The target was a DUF2158 domain-containing protein from Adhaeribacter rhizoryzae, possibly just one domain of it. The site consisted mostly of strands, with adjoining loops and a little helix. Every structure and outcome here was predicted, and none was measured.

Target sequence: MLPCYYLPSSTALNFLLTNFYFKNMPKNFKTGDSVILKSGNKMMTVDYLTKTGLYNCRWYEGMALKEATFNPEDLLLKNRKHG

Starting antibody Fv: VH: QVQLTESGPGLVAPSQSLSITCTVSGFSLKDYYMHWVRQPPGKGLEWLVVIDTDGDPLYNSALKSRLSISKDNSKSQVFLKMNSLQTDDTAMYYCARLSPRNYWGQGTTLTVSS VL: DIELTQSPATLSVTPGDSVSLSCRASQSIKIGLHWYQQKSHESPRLLIKYASELASGIPSRFSGSGSGTDFTLSINSVETEDFGMYFCQQANKNAYTFGGGTKLEIK

Predicted structure:
């Protein structure tokens, strides 16, 4: 019933279409994003998308820098660092 | 819904080349990484190659000299070629989308026999 | 290069038994070990992610444990539908690697 009286503005329409496609597209993370594994609580920083289609992520354990690759399906965005 | 379907020649003579095609539906091929994995009869899985969204490949280093992958986004097809076939290349060949979600085709059997 | 060694090669059991399958990595992969099931004439099916997380729709009789180099898939009270092949798998920036597999068969 909502669409029967107004069309969204062009900006609002673009936002709605973008959000619809984003929900149906692969998860996209950016360099510097703070993420966690869905099954864990360790905060990690996204480094880059690898040639195998996984995201390389980095984190610290004490002073040691650790890294590993993760399937985007298994990550949750916690904070996006704006470039 | 996501579907992957492999097709290939079935039987090929030794020293010849394999050409197999993966046809996908339910997603836009341009947005996803695609893989080929093979399985000899009664044996384990062997990853062969991935092709990224730009069409750039990363091959299993042990097979790199014999493999070639390409794709046609407009036809929703991924193509695998393998040269210099020998009998131990006999296997089920799968295409798969392994990231973000895991989807496999049903596979196509290749038999390399005189 | 990462190698994954699965043992035993074959495990013969009666339905209702509880079993454990082993996978050892040639170097630490932390929790980056995944398990697949493959029934006869079917494509592989993802069971366990990141050593211990059940994939969507997987029964709770399956569980995984381990980190570093030594990993275990456990099946509590094997059902007839569970017979088949089990593969461990890891992926990094260079490759996907599968273990050689363990065949779970009826005794």
């Amino acid at each position: 019933m909502l669409p029967c009286y107004y069309l969204p503005s062009s900006t609002a329409l673009n936002f709605l279409l973008t959000n619809f496609y984003f929900k149906n597209m692969p998860k996209n993370f950016k360099t510097g994003d703070s993420v966690i594994l869905k099954s864990g609580n360790k905060m990690m920083t996204v480094d880059y998308l690898t040639k195998t289609g996984l995201y390389n992520c980095r984190w610290y354990e004490g002073m040691a820098l650790k890294e590993a690759t993760f399937n985007p399906e298994d990550l949750l965005l916690k904070n996006r660092k704006h470039g | 819904q996501v579907q992957l379907t492999e097709s290939g020649p079935g039987l090929v003579a030794p020293s010849q080349s394999l050409s197999i095609t993966c046809t996908v539906s339910g997603f836009s091929l341009k947005d996803y990484y695609m893989h080929w994995v093979r399985q000899p009869p009664g044996k384990g899985l062997e990853w062969l190659v991935v092709i990224d969204t730009d069409g750039d490949p990363l091959y299993n280093s042990a097979l790199k000299s014999r493999l070639s992958i390409s794709k046609d986004n407009s036809k929703s097809q991924v193509f695998l070629k393998m040269n210099s076939l020998q009998t131990d290349d006999t296997a089920m060949y799968y295409c798969a989308r392994l990231s973000p979600r895991n989807y496999w085709g049903q596979g196509t059997t290749l038999t390399v026999s005189s | 290069d990462i190698e994954l060694t699965q043992s035993p090669a074959t495990l013969s059991v009666t339905p209702g038994d509880s079993v454990s399958l082993s996978c050892r990595a040639s170097q630490s992969i932390k929790i980056g070990l995944h398990w697949y099931q493959q029934k006869s004439h079917e494509s592989p099916r993802l069971l366990i992610k990141y050593a211990s997380e059940l994939a969507s729709g997987i029964p709770s009789r399956f569980s995984g444990s381990g980190s570093g180099t030594d990993f275990t898939l456990s099946i509590n009270s094997v059902e007839t539908e569970d017979f088949g092949m089990y593969f461990c798998q890891q992926a990094n920036k260079n490759a996907y690697t599968f273990g050689g597999g363990t065949k779970l068969e009826i005794k």

Numbering runs sequentially along each chain rather than by an antibody scheme. Binder residues are marked heavy or light, and unmarked residues belong to the target. The site included strand residues L54, N56 and E67 to F70, loop residues S39, K51, T52 and N71, and helical E73 and D74. The starting design was the first lead.

## Trial 1: light G32N

Light G32, in CDR-L1, had no lasting contact with the target. With asparagine in its place, the design was far more likely to bind, by the model. Light N32 hydrogen-bonded to the backbone of T69, suggesting that a small polar side chain could reach a strand edge that glycine had left unused. This design became the current lead.

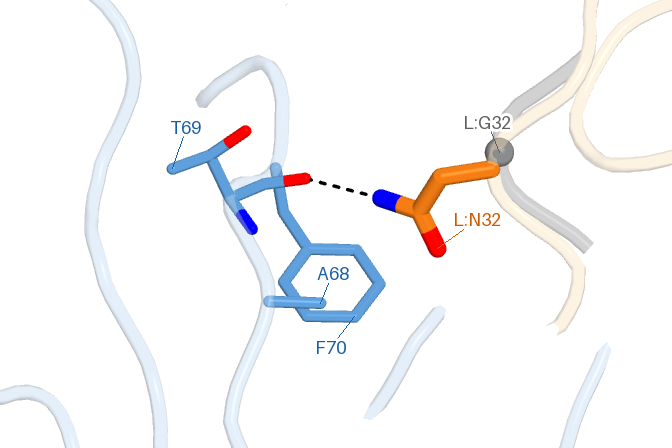
Light G32N beside A68, T69 and F70, with the old side chain in gray, the new one in orange and target residues in blue. Here and below, any dashes link polar atoms that lie close in one sampled model; only those that persist from model to model count as bonds in the text.

## Trial 2: heavy P100G, light E53I

Heavy P100, in CDR-H3, rested against E73 and hydrogen-bonded to N71 through its backbone. Light E53, in CDR-L2, touched and hydrogen-bonded to S39. The model rated the double mutant more likely to bind, and both mutations were carried forward.

Heavy G100 kept the N71 bond but left E73, while light I53 lay against S39 without a hydrogen bond. Nearby, light I31 gained contact with A68 and light K30 moved from K66 to E67, though light Y50 lost L37. Removing an acid that had started out near D74 may have helped, as may a more flexible CDR-H3, but the effects could not be separated.

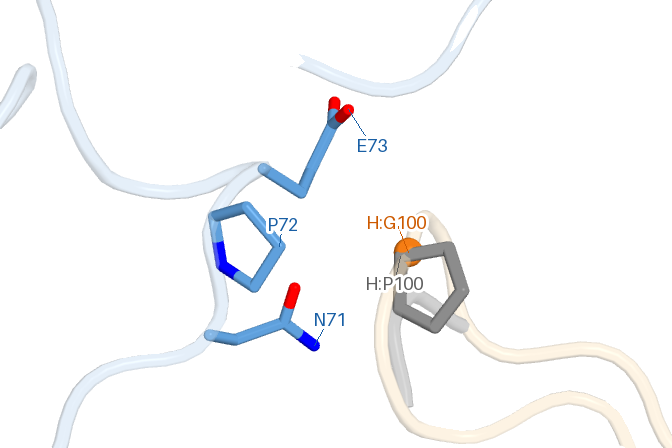
Heavy P100G with N71, P72 and E73.

## Trial 3: light I53A

Light I53, which lay against S39, was shortened to alanine. Binding became less likely in the prediction, so isoleucine stayed. Light A53 only grazed S39, and heavy Y32 lost a hydrogen bond to the backbone of N24. A methyl group was probably too short to maintain the packing at S39.

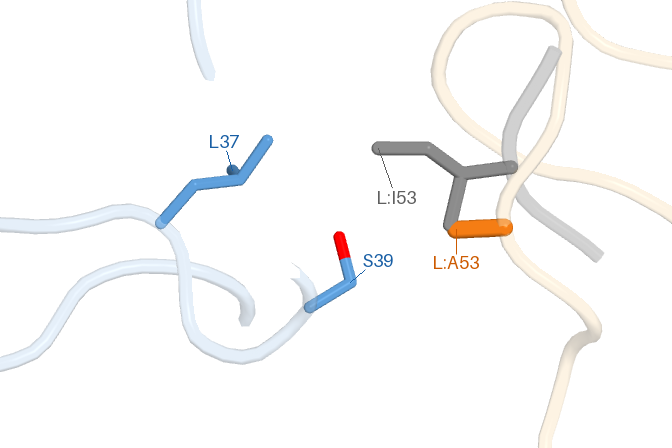
Light I53A with L37 and S39.

## Trial 4: light N94D

Light N94, in CDR-L3, only brushed T52. Exchanging it for aspartate left the modelled chance of binding about the same, and the mutation was not kept. Light D94 was just as marginal a contact, so the added charge apparently had little to act on. The bond from heavy Y32 to N24 disappeared here too, which suggested that it mattered little.

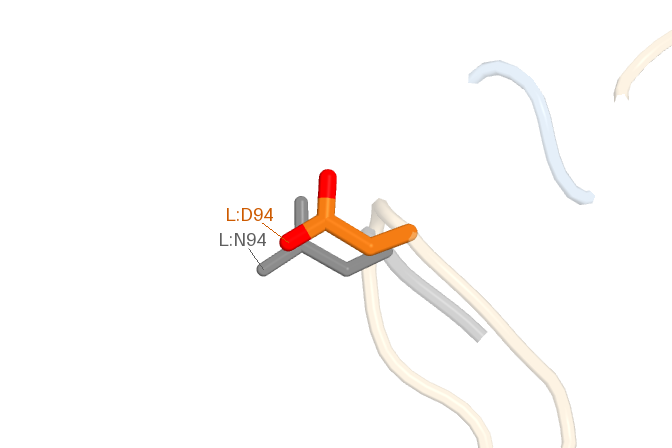
Light N94D, with no target residue close enough to be drawn.

## Trial 5: heavy G26F, light A91L

Heavy G26, in CDR-H1, lightly touched F20 and N24. Light A91, in CDR-L3, hydrogen-bonded to T69 through its backbone. Together the mutations made the design far less likely to bind, by the model, and both were dropped.

Heavy F26 found no stable partner. Light L91 reached L54 but lost the T69 bond. That exchange may have been costly, or replacing glycine may have strained CDR-H1; the trial could not distinguish the two.

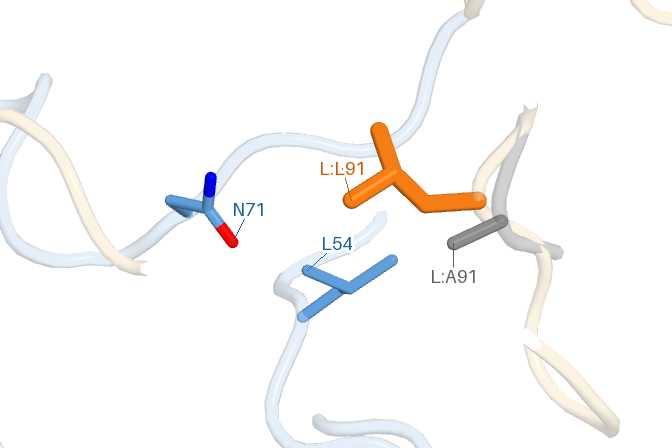
Light A91L with L54 and N71.

## Trial 6: heavy Y32R, L58I and S99R

Heavy Y32 lay on P26 and bonded to the backbone of N24, heavy L58 rested on K51, and heavy S99 skimmed G53 and N71. The triple mutant was predicted to be much less likely to bind, leaving the current lead in place.

Heavy R32 held no consistent contact. Heavy I58 touched K51 and T52, while heavy R99 lay against G53 and P72 and bonded to the G53 backbone. These new contacts did not explain the decline. Possible causes included the lost aromatic packing on P26 and the addition of arginines that found no acidic partner.

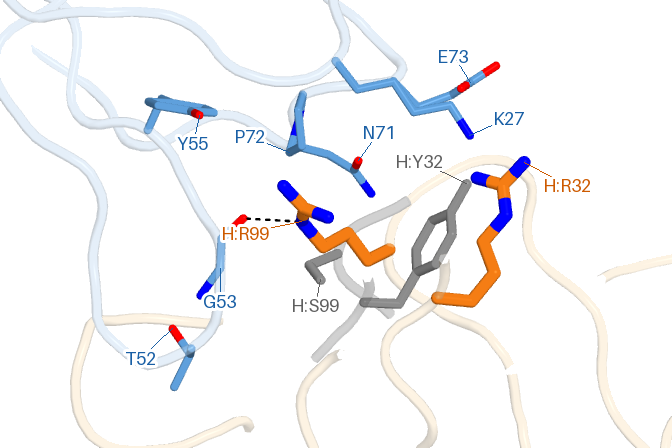
Heavy S99R and heavy Y32R with target residues including G53, N71, P72 and E73.

## Trial 7: light K30R

Light K30, in CDR-L1, lay against E67. The model judged the arginine version less likely to bind, and lysine was retained.

Light R30 bonded to the backbone of E67 but also pressed against the positively charged K66. Light I31 lost its packing on A68, and light N32 its packing on T69. The larger cationic group plausibly met repulsion and unsettled the loop's fit along the strand.

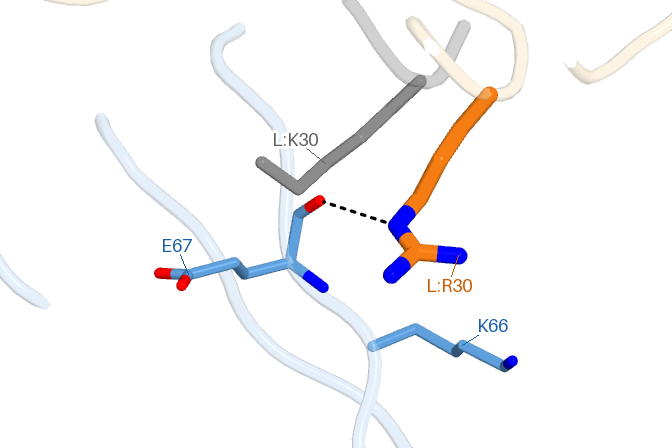
Light K30R with K66 and E67.

## Trial 8: light I29V

Light I29 made no persistent contact with the target. Trimming it to valine left the design about as likely to bind as the current lead, by the model, and the mutation was not adopted. Light V29 also stayed clear of the target, and this similar branched side chain presumably supported the loop equally well.

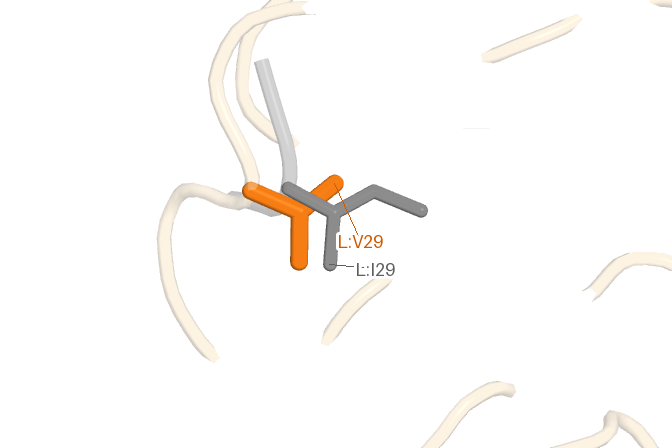
Light I29V, with no target residue near enough to appear.

## Trial 9: heavy R101P, light N32E and A91H

Heavy R101 was only just touching E73. Light N32 lay against A68 and T69 and bonded to both the backbone and side chain of T69, while light A91 bonded to T69 through its own backbone. The predicted likelihood of binding hardly moved, and none of the mutations was kept.

Heavy P101 settled against E73. Light E32 preserved the hydrogen bonding to T69, and light H91 touched L54 and T69 and bonded to the T69 backbone. Light K30 and light I31 lost their packing on the strand. Gains and losses may have cancelled, with the continued bonding to T69 holding the interface together.

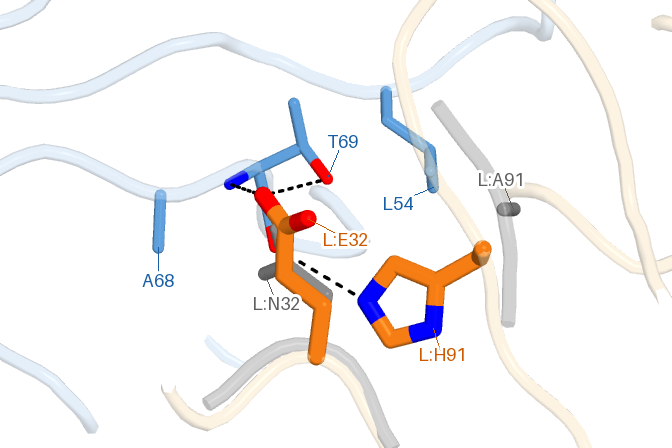
Light N32E and light A91H with L54, A68 and T69.

## Trial 10: heavy S28A, light I31L and I53L

Heavy S28 had no regular target contact. Light I31 rested on A68 and F70, and light I53 on S39. This combination was far less likely to bind in the model's estimate and was set aside.

Heavy A28 remained out of contact. Light L31 came away from the target, light L53 merely brushed L37 and S39, and light N32 lost its packing on T69. Isoleucine branches nearer the backbone than leucine does, and that shape may have suited these surfaces, although no single mutation could be blamed.

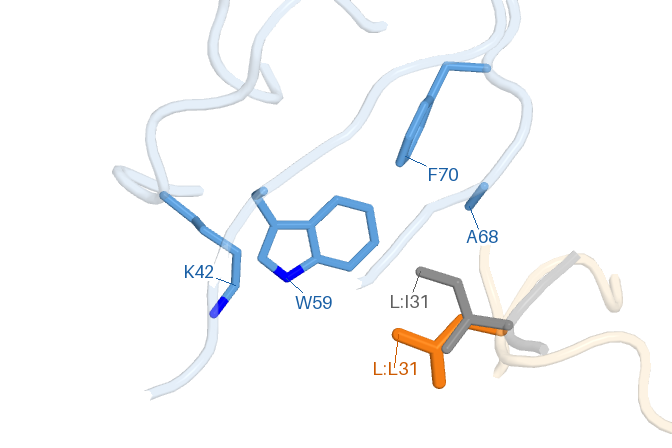
Light I31L with K42, W59, A68 and F70.

## Trial 11: light N94I

Light N94, still barely in reach of T52, was replaced with isoleucine. By the model, binding became much less likely, and the current lead stood.

Light I94 packed against T52, and light Y96 gained a hydrogen bond to it. However, light N92 lost its backbone bond to T52 and light K93 lost contact with T50. A branched hydrophobic group may have shifted CDR-L3 unfavorably against this polar loop.

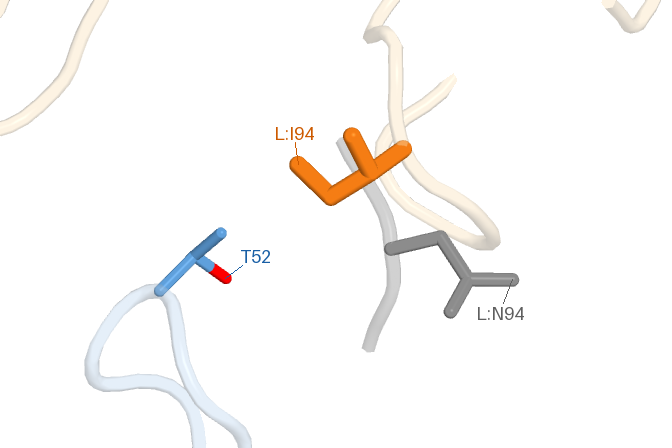
Light N94I with T52.

## Trial 12: light A91T, N92R and N94D

In CDR-L3, light A91 and light N92 used their backbones to bond to T69 and T52 respectively, while light N94 grazed T52. With all three replaced, the design was more likely to bind, by the model, and became the current lead.

Light T91 kept the T69 bond and added packing on L54. Light R92 gave up T52 for a hydrogen bond to N56 and a salt bridge with E67. Light D94 lay against K51 and bonded to its backbone, and light Y96 gained a bond to T52. Since light N94D alone had changed little, the gain probably required one or both of the other mutations.

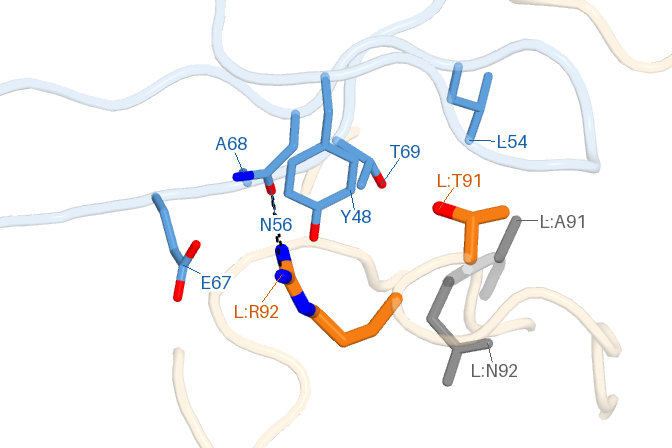
Light N92R and light A91T with target residues including L54, N56, E67 and T69.

## Trial 13: light N32W

Light N32 sat against A68 and T69, hydrogen-bonding to the latter. Tryptophan made predicted binding far less likely and was rejected. The model could not place this variant with confidence, so its contacts were unknown. The large ring probably could neither fit against the strand nor reproduce the bonds that asparagine and glutamate had made.

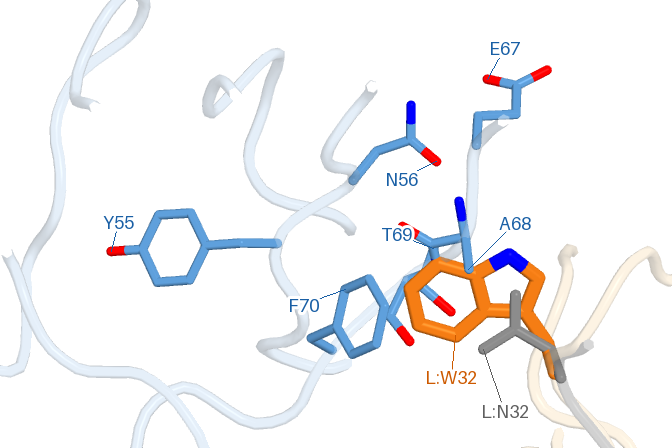
Light N32W, laid onto the earlier design's pose, with target residues including A68, T69 and F70.

## Trial 14: heavy L98S, light I31F and D94H

Heavy L98 made slight contact with N71, light I31 rested on A68, and light D94 touched K51 and bonded to its backbone. The model found the variant far less likely to bind, and it was discarded.

No reliable binding arrangement emerged, so the cause stayed uncertain. Crowding at A68, loss of the K51 bond and weaker support for CDR-H3 were all possible.

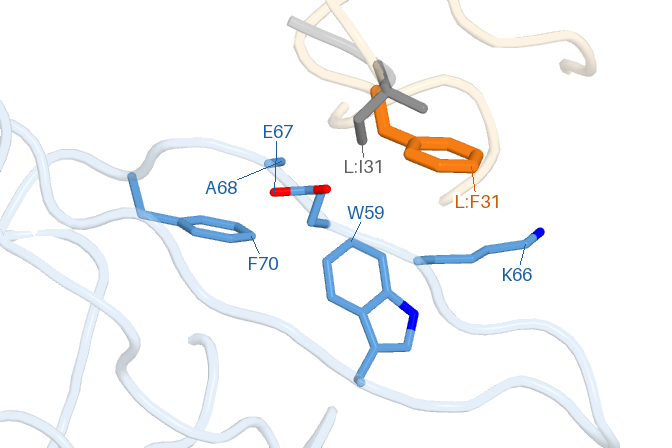
Light I31F with target residues including W59, A68 and F70.

## Trial 15: heavy S99P

Heavy S99 lay at the fringe of N71 and E73. Proline made no appreciable difference to the modelled likelihood of binding and was not carried forward. Heavy P99 touched L54 and formed a backbone bond to N71. These added contacts brought no evident benefit, so the loop seemed simply to tolerate the ring.

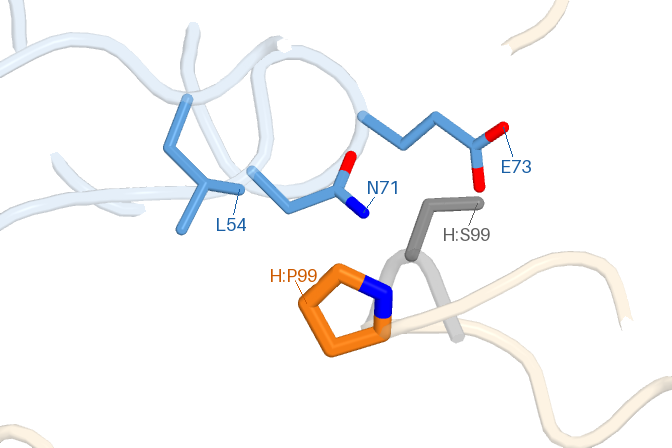
Heavy S99P with L54, N71 and E73.

## Trial 16: light Y50Q and T91F

Light Y50, in CDR-L2, lay against F70 and D74 and hydrogen-bonded to D74 and the N71 backbone. Light T91 touched L54 and bonded to T69 through its backbone. The pair of mutations left the design much less likely to bind, according to the model, and neither was kept.

Light Q50 still touched F70 and bonded to the T69 backbone, but it lost N71 and D74. Light F91 retained the threonine's contacts, while light Y96 lost its bond to T52. Removing the tyrosine seemed the likelier cause, though the bulk of phenylalanine could have contributed.

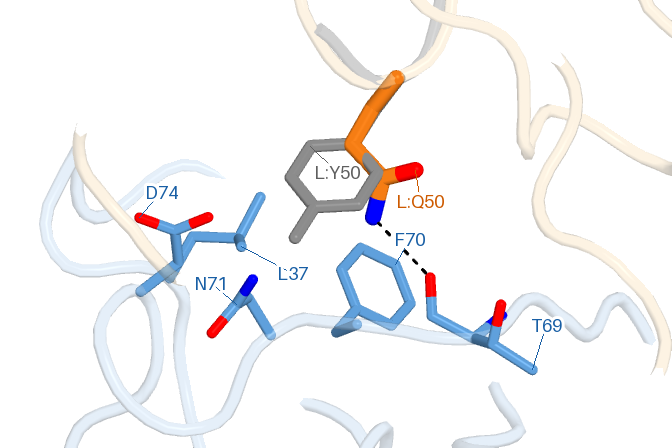
Light Y50Q with L37, T69, F70, N71 and D74.

## Trial 17: light Y96L

Light Y96, in CDR-L3, touched T52 and L54 and hydrogen-bonded to T52. The leucine variant was about equally likely to bind, by the model, and tyrosine stayed.

Light L96 kept only the packing on T52. Light T91 gained a hydrogen bond to T69, and light R92 lost its salt bridge with E67. Either the new bond compensated, or the lost interactions were individually dispensable.

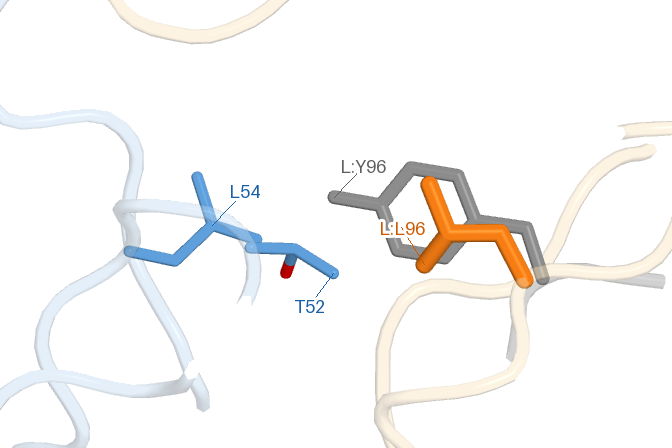
Light Y96L with T52 and L54.

## The final design

The best design came from trial 12 and carried heavy P100G with light G32N, E53I, A91T, N92R and N94D. By the model, it was far more likely to bind than the starting design, and its interface was predicted with confidence.

Final sequence: VH: QVQLTESGPGLVAPSQSLSITCTVSGFSLKDYYMHWVRQPPGKGLEWLVVIDTDGDPLYNSALKSRLSISKDNSKSQVFLKMNSLQTDDTAMYYCARLSGRNYWGQGTTLTVSS VL: DIELTQSPATLSVTPGDSVSLSCRASQSIKINLHWYQQKSHESPRLLIKYASILASGIPSRFSGSGSGTDFTLSINSVETEDFGMYFCQQTRKDAYTFGGGTKLEIK

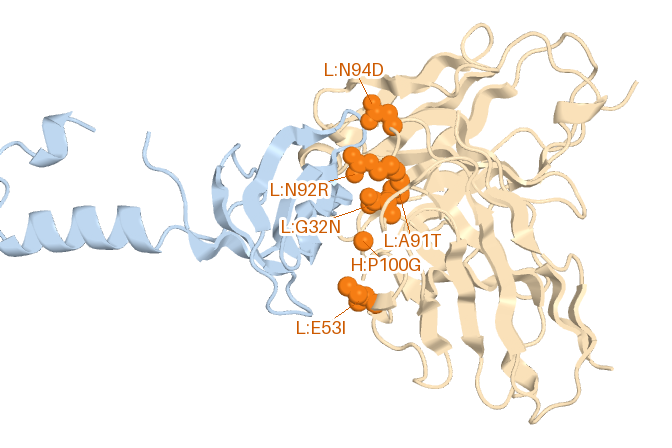
The whole final complex, with the target in pale blue, the binder in pale orange and side chains that differ from the start as orange spheres.

## What the target wanted

The predictions favored an interface carried mainly by the light chain along E67 to D74. The clearest preference was for a polar side chain at light 32 that could hydrogen-bond to T69, with asparagine the best supported. Beside it, lysine at light 30 paired with E67 and isoleucine at light 31 rested on A68. Tyrosine at light 50 spanned F70, N71 and D74, and light K49, never varied, formed a salt bridge with D74. At light 53, isoleucine was preferred to alanine.

In CDR-L3, the favored combination was light T91 against L54 and T69, light R92 reaching N56 and E67, and light D94 at K51. Heavy Y33, V50 and L58 covered K51 to G53, while light 29, light 96 and heavy 99 tolerated the single substitutions tried.

The predictions argued against tryptophan at light 32, arginine at light 30 near K66, and isoleucine at light 94. Replacing light I31 or light Y50 also looked risky, although those mutations were only tested alongside others.